A binding site made largely of loops poses a mixed chemical problem. Nonpolar side chains lie beside exposed backbone groups and polar residues, so a binder has to cover the greasy parts while compensating any polar group that it takes away from water. Here the site belongs to an RNA methyltransferase from Pseudomonadota, possibly just one domain of it, and the binder is a nanobody of 118 residues. All structures and outcomes below come from computation, and none reflects a measured affinity.

Target sequence: MCLGIPMQVVEVDGAFAWCEGRGRRERLNILWLGETSPGDWVYAVLGQAREKLTEQRVAEINLALDGLAAALQGETNLDAYFPDLTPPR

Starting nanobody: EVQLVESGGGLVQPGRSLTLSCAASGFTVSNDDMGWYRQAPGKQRELVAAIVGDSTLYADSVKGRFTISRDNAKNSIYLQMNSLRPEDTALYYCARLEVVNRKLRFVWGQGTQVTVSS

Backbone model:
Amino acid sequence: MCLGIPMQVVEVDGAFAWCEGRGRRERLNILWLGETSPGDWVYAVLGQAREKLTEQRVAEINLALDGLAAALQGETNLDAYFPDLTPPR
Amino acid sequence: EVQLVESGGGLVQPGRSLTLSCAASGFTVSNDDMGWYRQAPGKQRELVAAIVGDSTLYADSVKGRFTISRDNAKNSIYLQMNSLRPEDTALYYCARLEVVNRKLRFVWGQGTQVTVSS
Repeated sequence: MCLGIPMQVVEVDGAFAWCEGRGRRERLNILWLGETSPGDWVYAVLGQAREKLTEQRVAEINLALDGLAAALQGETNLDAYFPDLTPPR
Repeated sequence: EVQLVESGGGLVQPGRSLTLSCAASGFTVSNDDMGWYRQAPGKQRELVAAIVGDSTLYADSVKGRFTISRDNAKNSIYLQMNSLRPEDTALYYCARLEVVNRKLRFVWGQGTQVTVSS
């Protein structure tokens, strides 16, 4: 399962757009979207802008991603401290 | 003034091939980004393939089976569709991409039906 992130269109460049979100700047394929403008929020997955997002959906997705990141940091930190003490799988 | 006319669709058996054509008027295909989109019943229109500058792009579902090409002398683009599957059944549209007032917009043709069935 590929997780997408919210990104905001900064500049349309033909079939692509420069987008920013969650500390990243990426050039996304926008060919799946209809009319696309600077300021639009999009759901970015694997270099593609999959759908447009409302600001509310952006906030909801970012909150969920923040929660996932916190859980993974805890899981990752635990794994990093205990892989040598954990029996080999 | 800008027009796109698709042709070449039809009913074919699985595993067969078709070539779609898109004749353009009102602009020169060599200078513009263009693509093929498709829409199956009950689904949203989806990208199939595009020519962007000198590069080509393909949806994962068609990569290796479909080839987009441009013939500047005929002011046309084509979609070669090999190893057709029932899930390729859709109305196929030719599109021209343009940026107007910093926005991406599309000029669409009327579409040509491709049906893949036994």

Numbering runs sequentially along each chain and follows no antibody scheme. On the target, Val10, Val12, Phe16 and Asn29 lie in strands, while Gly14, Ala15, Ile30 to Trp32 and Gly34 to Pro38 lie in loops. The starting nanobody meets target Leu31 and Trp32 with its framework, touches Ala15 with CDR2, and lays CDR3 along the stretch from Gly34 to Pro38. Each mutant is compared with the baseline, meaning the best design so far.

The first mutant changes Asp33 to Tyr in CDR1 and is predicted to bind far more weakly. The aspartate only grazes target Ala15, and the mutant cannot be placed reliably on the target. So slight a contact does not explain so large a loss, although a bulky ring might disturb the neighbouring binder loops. Asp33 stays.

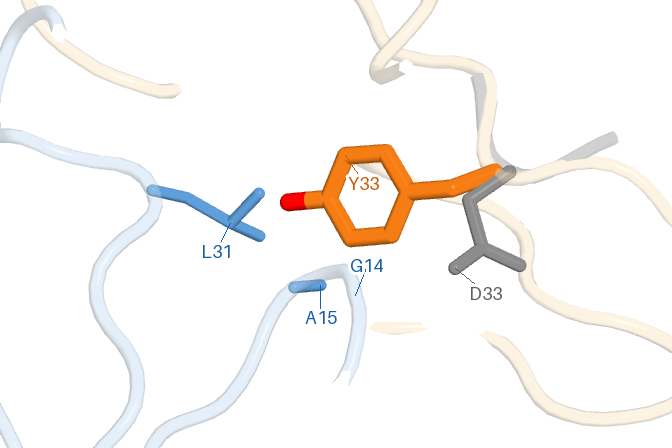
Asp33 to Tyr, with the mutant laid onto the earlier design's pose, showing the old side chain in gray, the new one in orange, and target Gly14, Ala15 and Leu31 in blue. Throughout, dashed lines are the polar contacts of just the one model drawn; the text follows the consensus of the predictions, so the two can differ.

In CDR3, Leu104 to Arg is predicted to impair binding. Leucine rests against target Ile30 and Thr36, and its backbone forms a hydrogen bond with the backbone of Thr36. The arginine mutant has no dependable modelled arrangement. A reasonable inference is that a long, charged side chain is costly to tuck against these largely nonpolar surfaces, and the baseline keeps leucine.

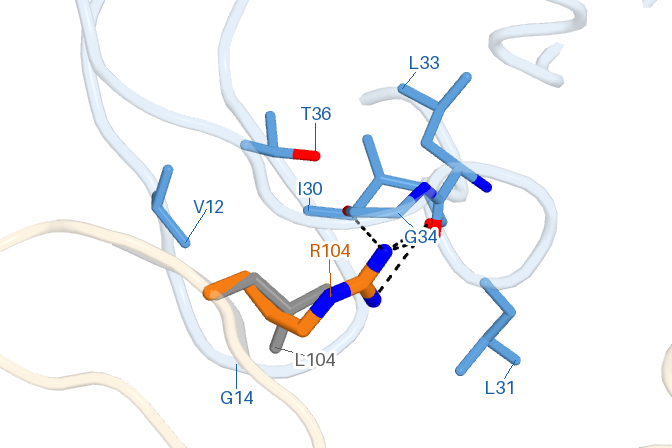
Leu104 to Arg, with target residues including Val12, Ile30 and Thr36.

One position along, Arg105 to Tyr gives a poorer predicted binder. In this baseline the arginine makes only marginal contact with target Glu35, and the placement of the mutant is uncertain. Charges attract even without close packing, so removing a positive group near that glutamate may be the cost. The substitution is dropped.

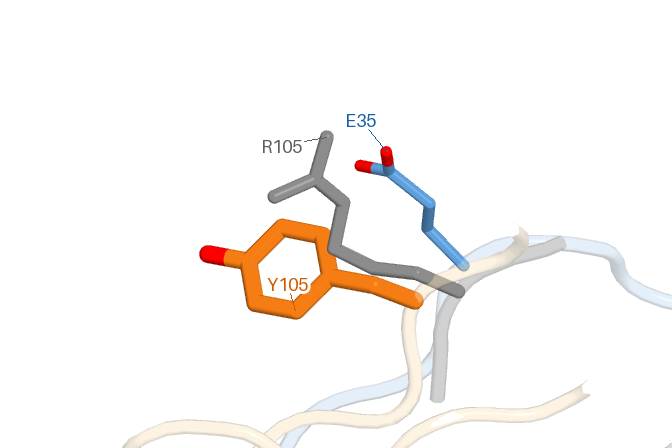
Arg105 to Tyr beside target Glu35.

Changing Leu57 to Val in CDR2 leaves predicted binding about the same. Leucine brushes target Asn29 and Leu31, whereas the shorter valine sits against Leu31. Binder Ala50 and Val52 also come into contact with Leu31, while binder Leu97 loses it. The nonpolar packing seems to be redistributed without net benefit, and the baseline is unchanged.

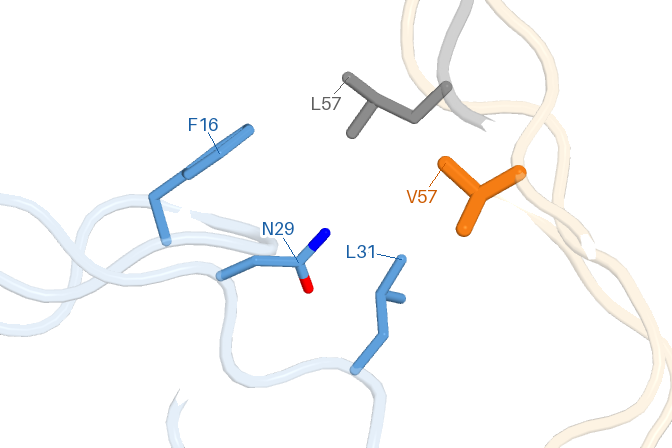
Leu57 to Val, with target Phe16, Asn29 and Leu31.

The CDR3 mutant Phe106 to Asn is predicted to bind more weakly. The phenylalanine ring lies on target Gly34, where the absence of a side chain leaves the backbone open to a flat partner. No trustworthy complex emerges for asparagine, but a small amide probably cannot cover that surface as a ring does. Phenylalanine is retained.

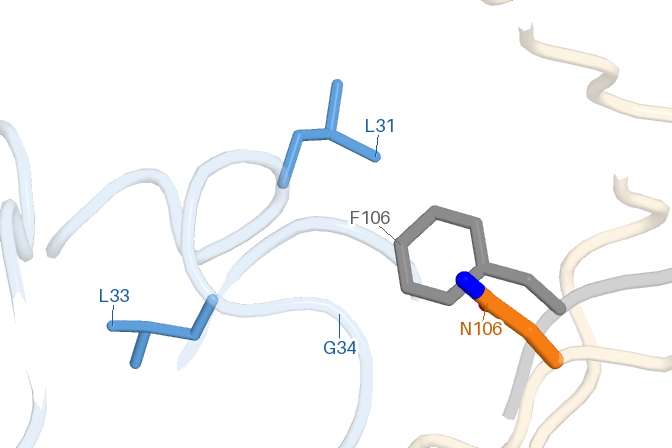
Phe106 to Asn, with target Leu31, Leu33 and Gly34.

Substituting Leu104 to Phe is predicted to impair binding. Leucine's contacts with target Ile30 and Thr36 give way to a model too uncertain to interpret. Since both side chains are hydrophobic, the result suggests that shape matters too: a broad, rigid ring may not fit where a branched aliphatic group does. Leucine stays.

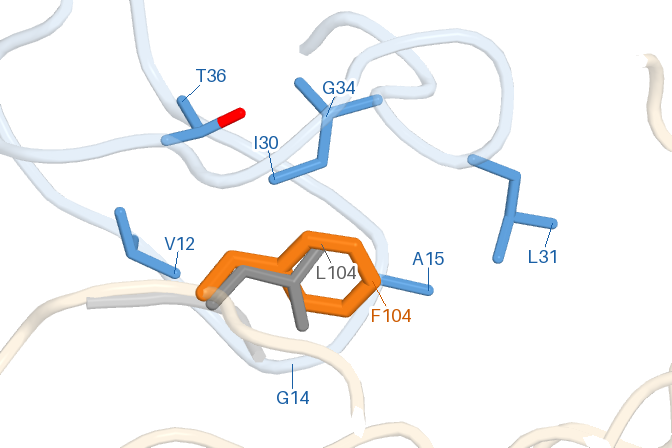
Leu104 to Phe, with target residues including Val12, Ala15, Ile30 and Thr36.

With Arg102 to Val, also in CDR3, the nanobody becomes a much poorer predicted binder. Arginine leans on target Pro38 at one end of the site, and the valine mutant finds no convincing position on the target. Valine may be too short to reach the proline, or its branching near the backbone may alter the loop. One substitution cannot separate these explanations, and Arg102 is kept.

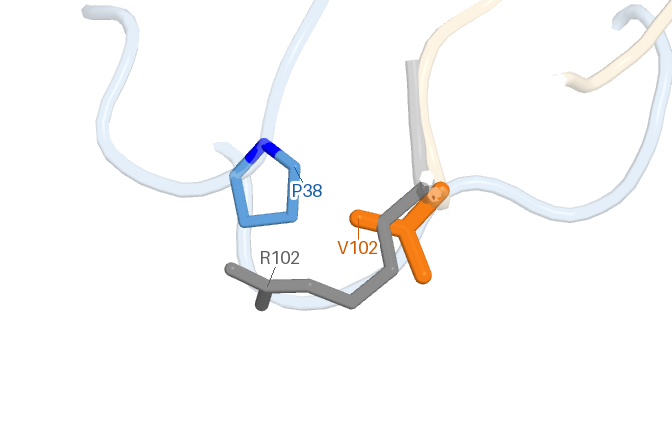
Arg102 to Val beside target Pro38.

Next door, Lys103 to Ser is predicted to improve binding. Lysine simply rests against target Ser37, while serine preserves that contact and adds a hydrogen bond to the same residue. A short side chain has little flexibility to lose when its hydroxyl is fixed in place, which may make this bond inexpensive to form. This mutant becomes the baseline.

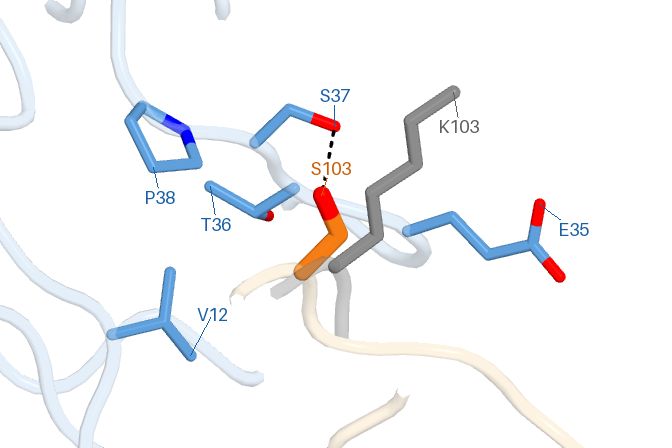
Lys103 to Ser, with target Val12 and the stretch from Glu35 to Pro38.

On that baseline, Phe106 to Tyr makes no appreciable difference to predicted binding. Phenylalanine now covers target Gly34 and Glu35, with a backbone hydrogen bond to Glu35. Tyrosine covers the same pair but bonds to the backbone of target Leu31 instead. Trading one hydrogen bond for another plausibly comes out even, and the substitution is not carried forward.

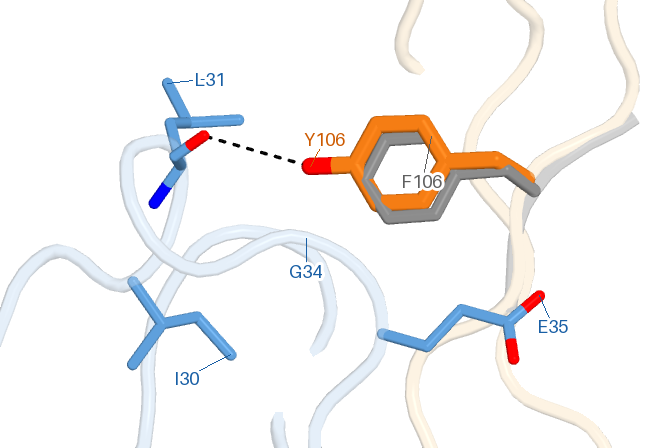
Phe106 to Tyr, with target Ile30, Leu31, Gly34 and Glu35.

The mutant Ser103 to His is predicted to bind more weakly. Both residues touch target Ser37 and form a hydrogen bond with it, so the contacts do not account for the difference. The larger imidazole may be harder to accommodate or to strip of water. Serine remains.

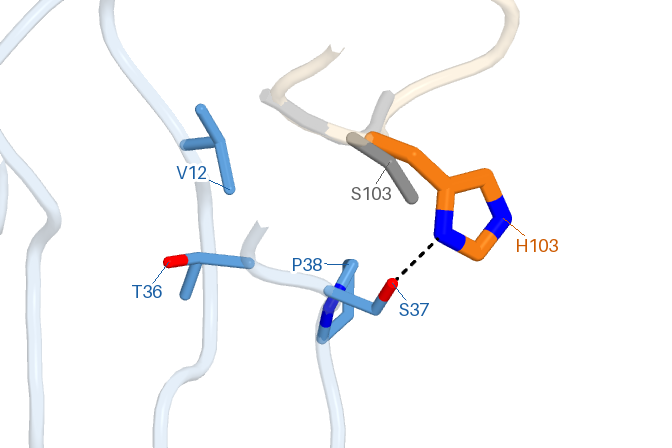
Ser103 to His, with target Val12, Thr36, Ser37 and Pro38.

Changing Leu104 to His is predicted to impair binding severely. In the current baseline, leucine contacts target Ile30 and pairs its backbone with that of Thr36, whereas the histidine mutant yields no reliable geometry. Histidine is both rigid and polar, and its ring nitrogens would presumably find little to bond with against an isoleucine. The baseline stands.

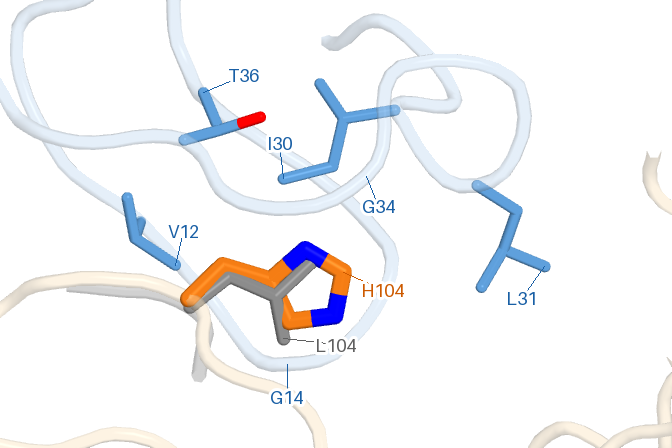
Leu104 to His, with target residues including Ile30, Gly34 and Thr36.

At the same position, Leu104 to Thr produces a poorer predicted binder. Threonine keeps the backbone pairing with target Thr36 and adds a side-chain hydrogen bond to that backbone, but the contact with Ile30 disappears. Elsewhere, binder Leu97 shifts from target Leu31 to Gly14, and binder Val99 meets target Val12. These additions apparently fail to repay the lost nonpolar packing, so leucine is retained.

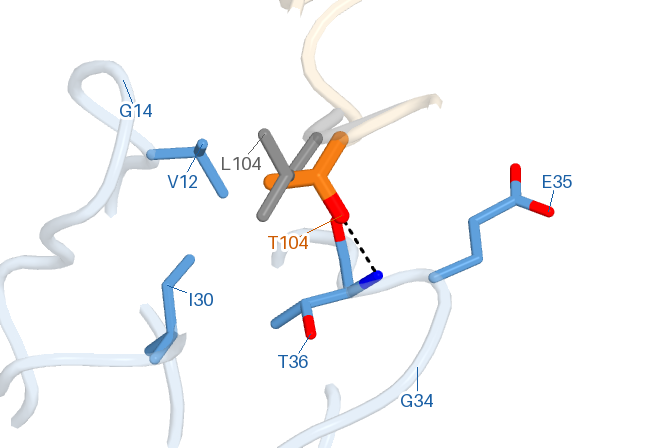
Leu104 to Thr, with target residues including Val12, Gly14, Ile30 and Thr36.

The substitution Arg105 to Asn is predicted to impair binding. Arginine lies against target Glu35 in this baseline, and the shorter, neutral asparagine scarcely reaches it. Taken with the tyrosine result, this suggests that the position needs positive charge as well as length. Arginine stays.

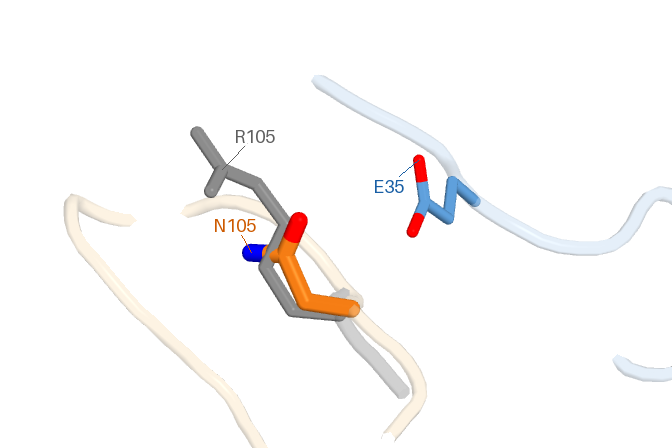
Arg105 to Asn beside target Glu35.

Back in CDR2, the mutant Leu57 to Glu is predicted to bind more tightly. Where leucine only skims target Asn29 and Leu31, glutamate settles against Leu31, a reminder that a charged side chain still has methylene groups available for packing. Binder Ala50 gains contact with Leu31 as binder Leu97 loses it, and binder Arg105 forms a salt bridge with target Glu35. Valine causes similar repacking without a predicted gain, so the benefit may lie in the distant salt bridge or in placing a polar tip near Asn29. Glu57 joins Ser103 in the baseline.

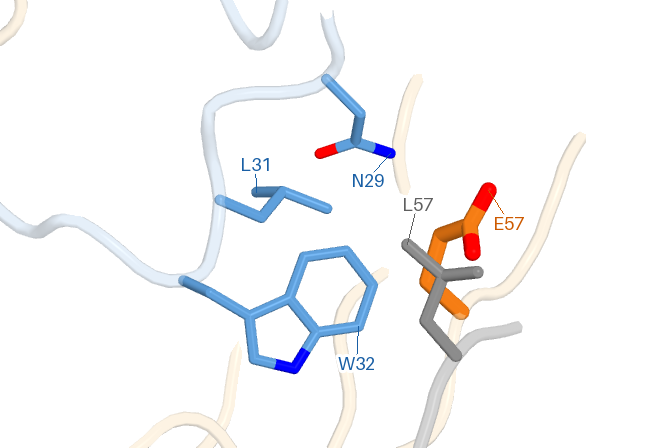
Leu57 to Glu, with target Asn29, Leu31 and Trp32.

With Glu57 present, Phe106 to Tyr gives a better predicted binder. Either ring covers target Gly34 and Glu35, so the visible differences lie elsewhere. Binder Glu57 gains a hydrogen bond to target Trp32, binder Leu104 gains contact with target Thr36, and framework Tyr37 gives up its hydrogen bond to the backbone of target Leu31. The added hydroxyl may subtly change how the whole nanobody sits. The same substitution is neutral alongside Leu57, which shows how much a predicted effect can depend on the rest of the sequence. Tyr106 is carried forward.

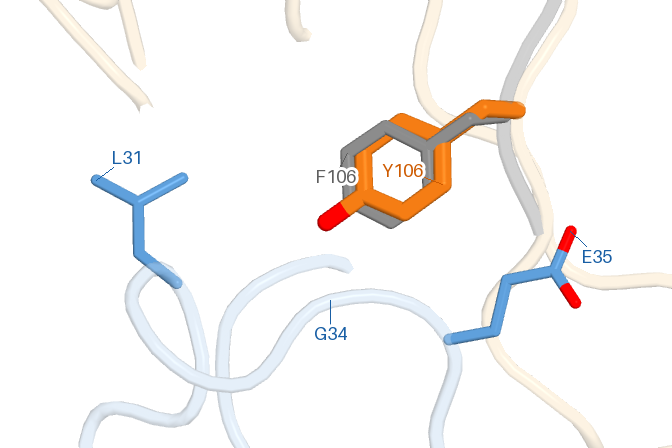
Phe106 to Tyr, with target Leu31, Gly34 and Glu35.

Exchanging Arg105 to Lys leaves predicted binding essentially unchanged. Lysine preserves both the packing and the salt bridge with target Glu35, though it lacks the hydrogen bond that arginine now makes to target Ser37. This supports the inference that a positive charge on a long side chain is the important feature. The baseline keeps arginine.

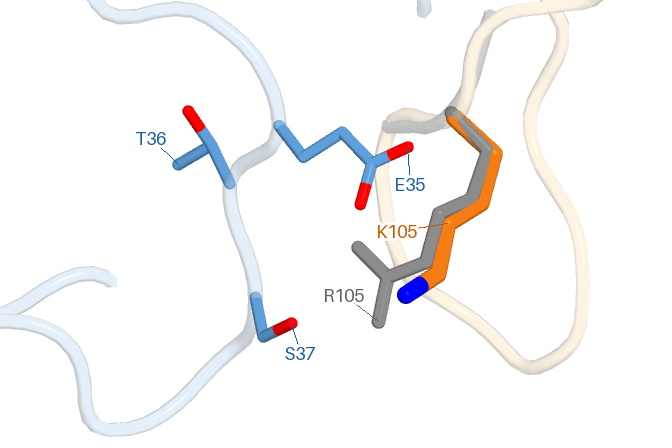
Arg105 to Lys, with target Glu35, Thr36 and Ser37.

The mutant Glu57 to Trp is predicted to bind far more weakly. In this baseline, glutamate forms hydrogen bonds with target Asn29 and Trp32 while touching Leu31. Tryptophan keeps Leu31 and reaches target Phe16, but both bonds vanish, and binder Leu104 no longer packs against target Thr36. An indole cannot accept hydrogen bonds as a carboxylate does, and the extra nonpolar contact seems inadequate compensation. Glu57 is kept.

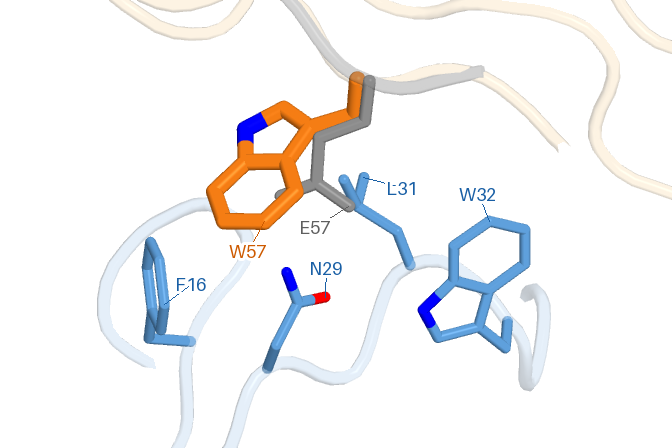
Glu57 to Trp, with target Phe16, Asn29, Leu31 and Trp32.

Made alongside Glu57 and Tyr106, Leu104 to Thr gives a much poorer predicted binder. Threonine retains the backbone pairing and bonds to the backbone of target Gly34 and Thr36, yet forfeits leucine's packing against Ile30 and Thr36. Binder Tyr37 regains its bond to target Leu31, and binder Leu97 and Val99 meet target Ala15 and Val12, respectively. Meanwhile, the bonds from binder Glu57 to target Trp32 and from binder Arg105 to target Ser37 are lost. New polar contacts again appear unable to replace a fitted hydrophobic group, and leucine stays.

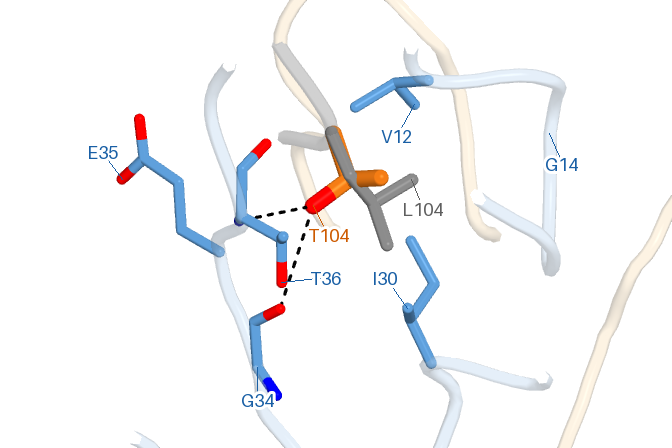
Leu104 to Thr, with target residues including Val12, Ile30, Gly34 and Thr36.

Changing Ser103 to Val is predicted to impair binding. Valine touches target Glu35 and Ser37 but has no hydroxyl with which to bond to Ser37. Although binder Tyr37 recovers its bond to the backbone of target Leu31, binder Glu57 loses its bonds to target Asn29 and Trp32, and binder Leu104 loses its packing against target Thr36. A small change in CDR3 thus seems to be felt as far away as CDR2. Serine is retained.

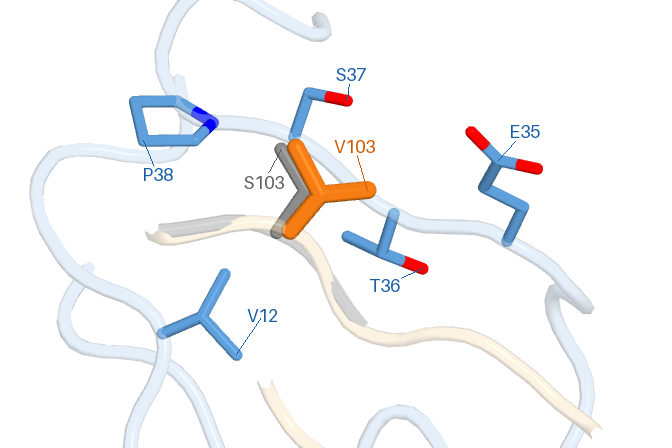
Ser103 to Val, with target Val12 and the stretch from Glu35 to Pro38.

The best design overall combines Leu57 to Glu, Lys103 to Ser and Phe106 to Tyr. It is predicted to bind far more tightly than the starting nanobody, and its interface is modelled with confidence.

Final nanobody: EVQLVESGGGLVQPGRSLTLSCAASGFTVSNDDMGWYRQAPGKQRELVAAIVGDSTEYADSVKGRFTISRDNAKNSIYLQMNSLRPEDTALYYCARLEVVNRSLRYVWGQGTQVTVSS

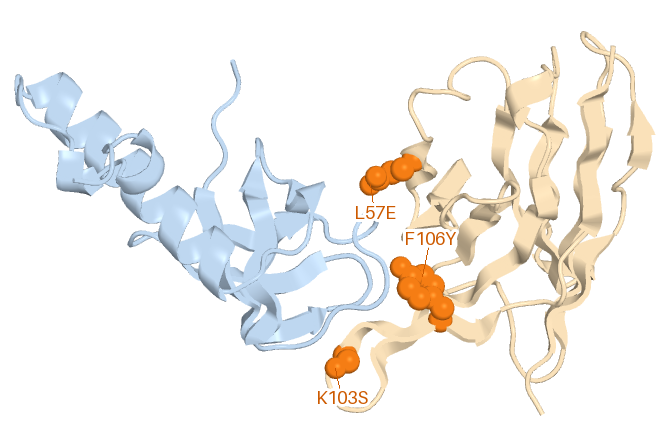
The whole final complex, with the target in pale blue, the binder in pale orange, and the side chains that differ from the start as orange spheres.

For this target, the predictions favor a CDR3 that follows the loop from Gly34 to Pro38 with a distinct chemistry at each position. Binder Arg102 reaches target Pro38, and a small hydroxyl side chain at 103 bonds to target Ser37. Leucine at 104 fits against target Ile30 and Thr36 while pairing with the Thr36 backbone. Position 105 takes arginine or lysine opposite target Glu35, and 106 takes an aromatic ring over Gly34 and Glu35, preferably tyrosine when binder Glu57 is present. Across the site, binder Leu47, Ala50, Val52 and Ala59 provide nonpolar cover for target Ala15, Leu31 and Trp32, although no mutant tests them directly. Beside them, the favored residue at 57 is glutamate, which can accept hydrogen bonds from target Asn29 and Trp32.

The predictions disfavor charged, polar or aromatic replacements for binder Leu104, loss of the positive charge at 105, and a small amide at 106. They also argue against side chains larger than serine at 103, valine at 102, tryptophan at 57 and tyrosine at 33. Added hydrogen bonds are expected to help most when the nonpolar fit around target Ile30 and Leu31 is preserved.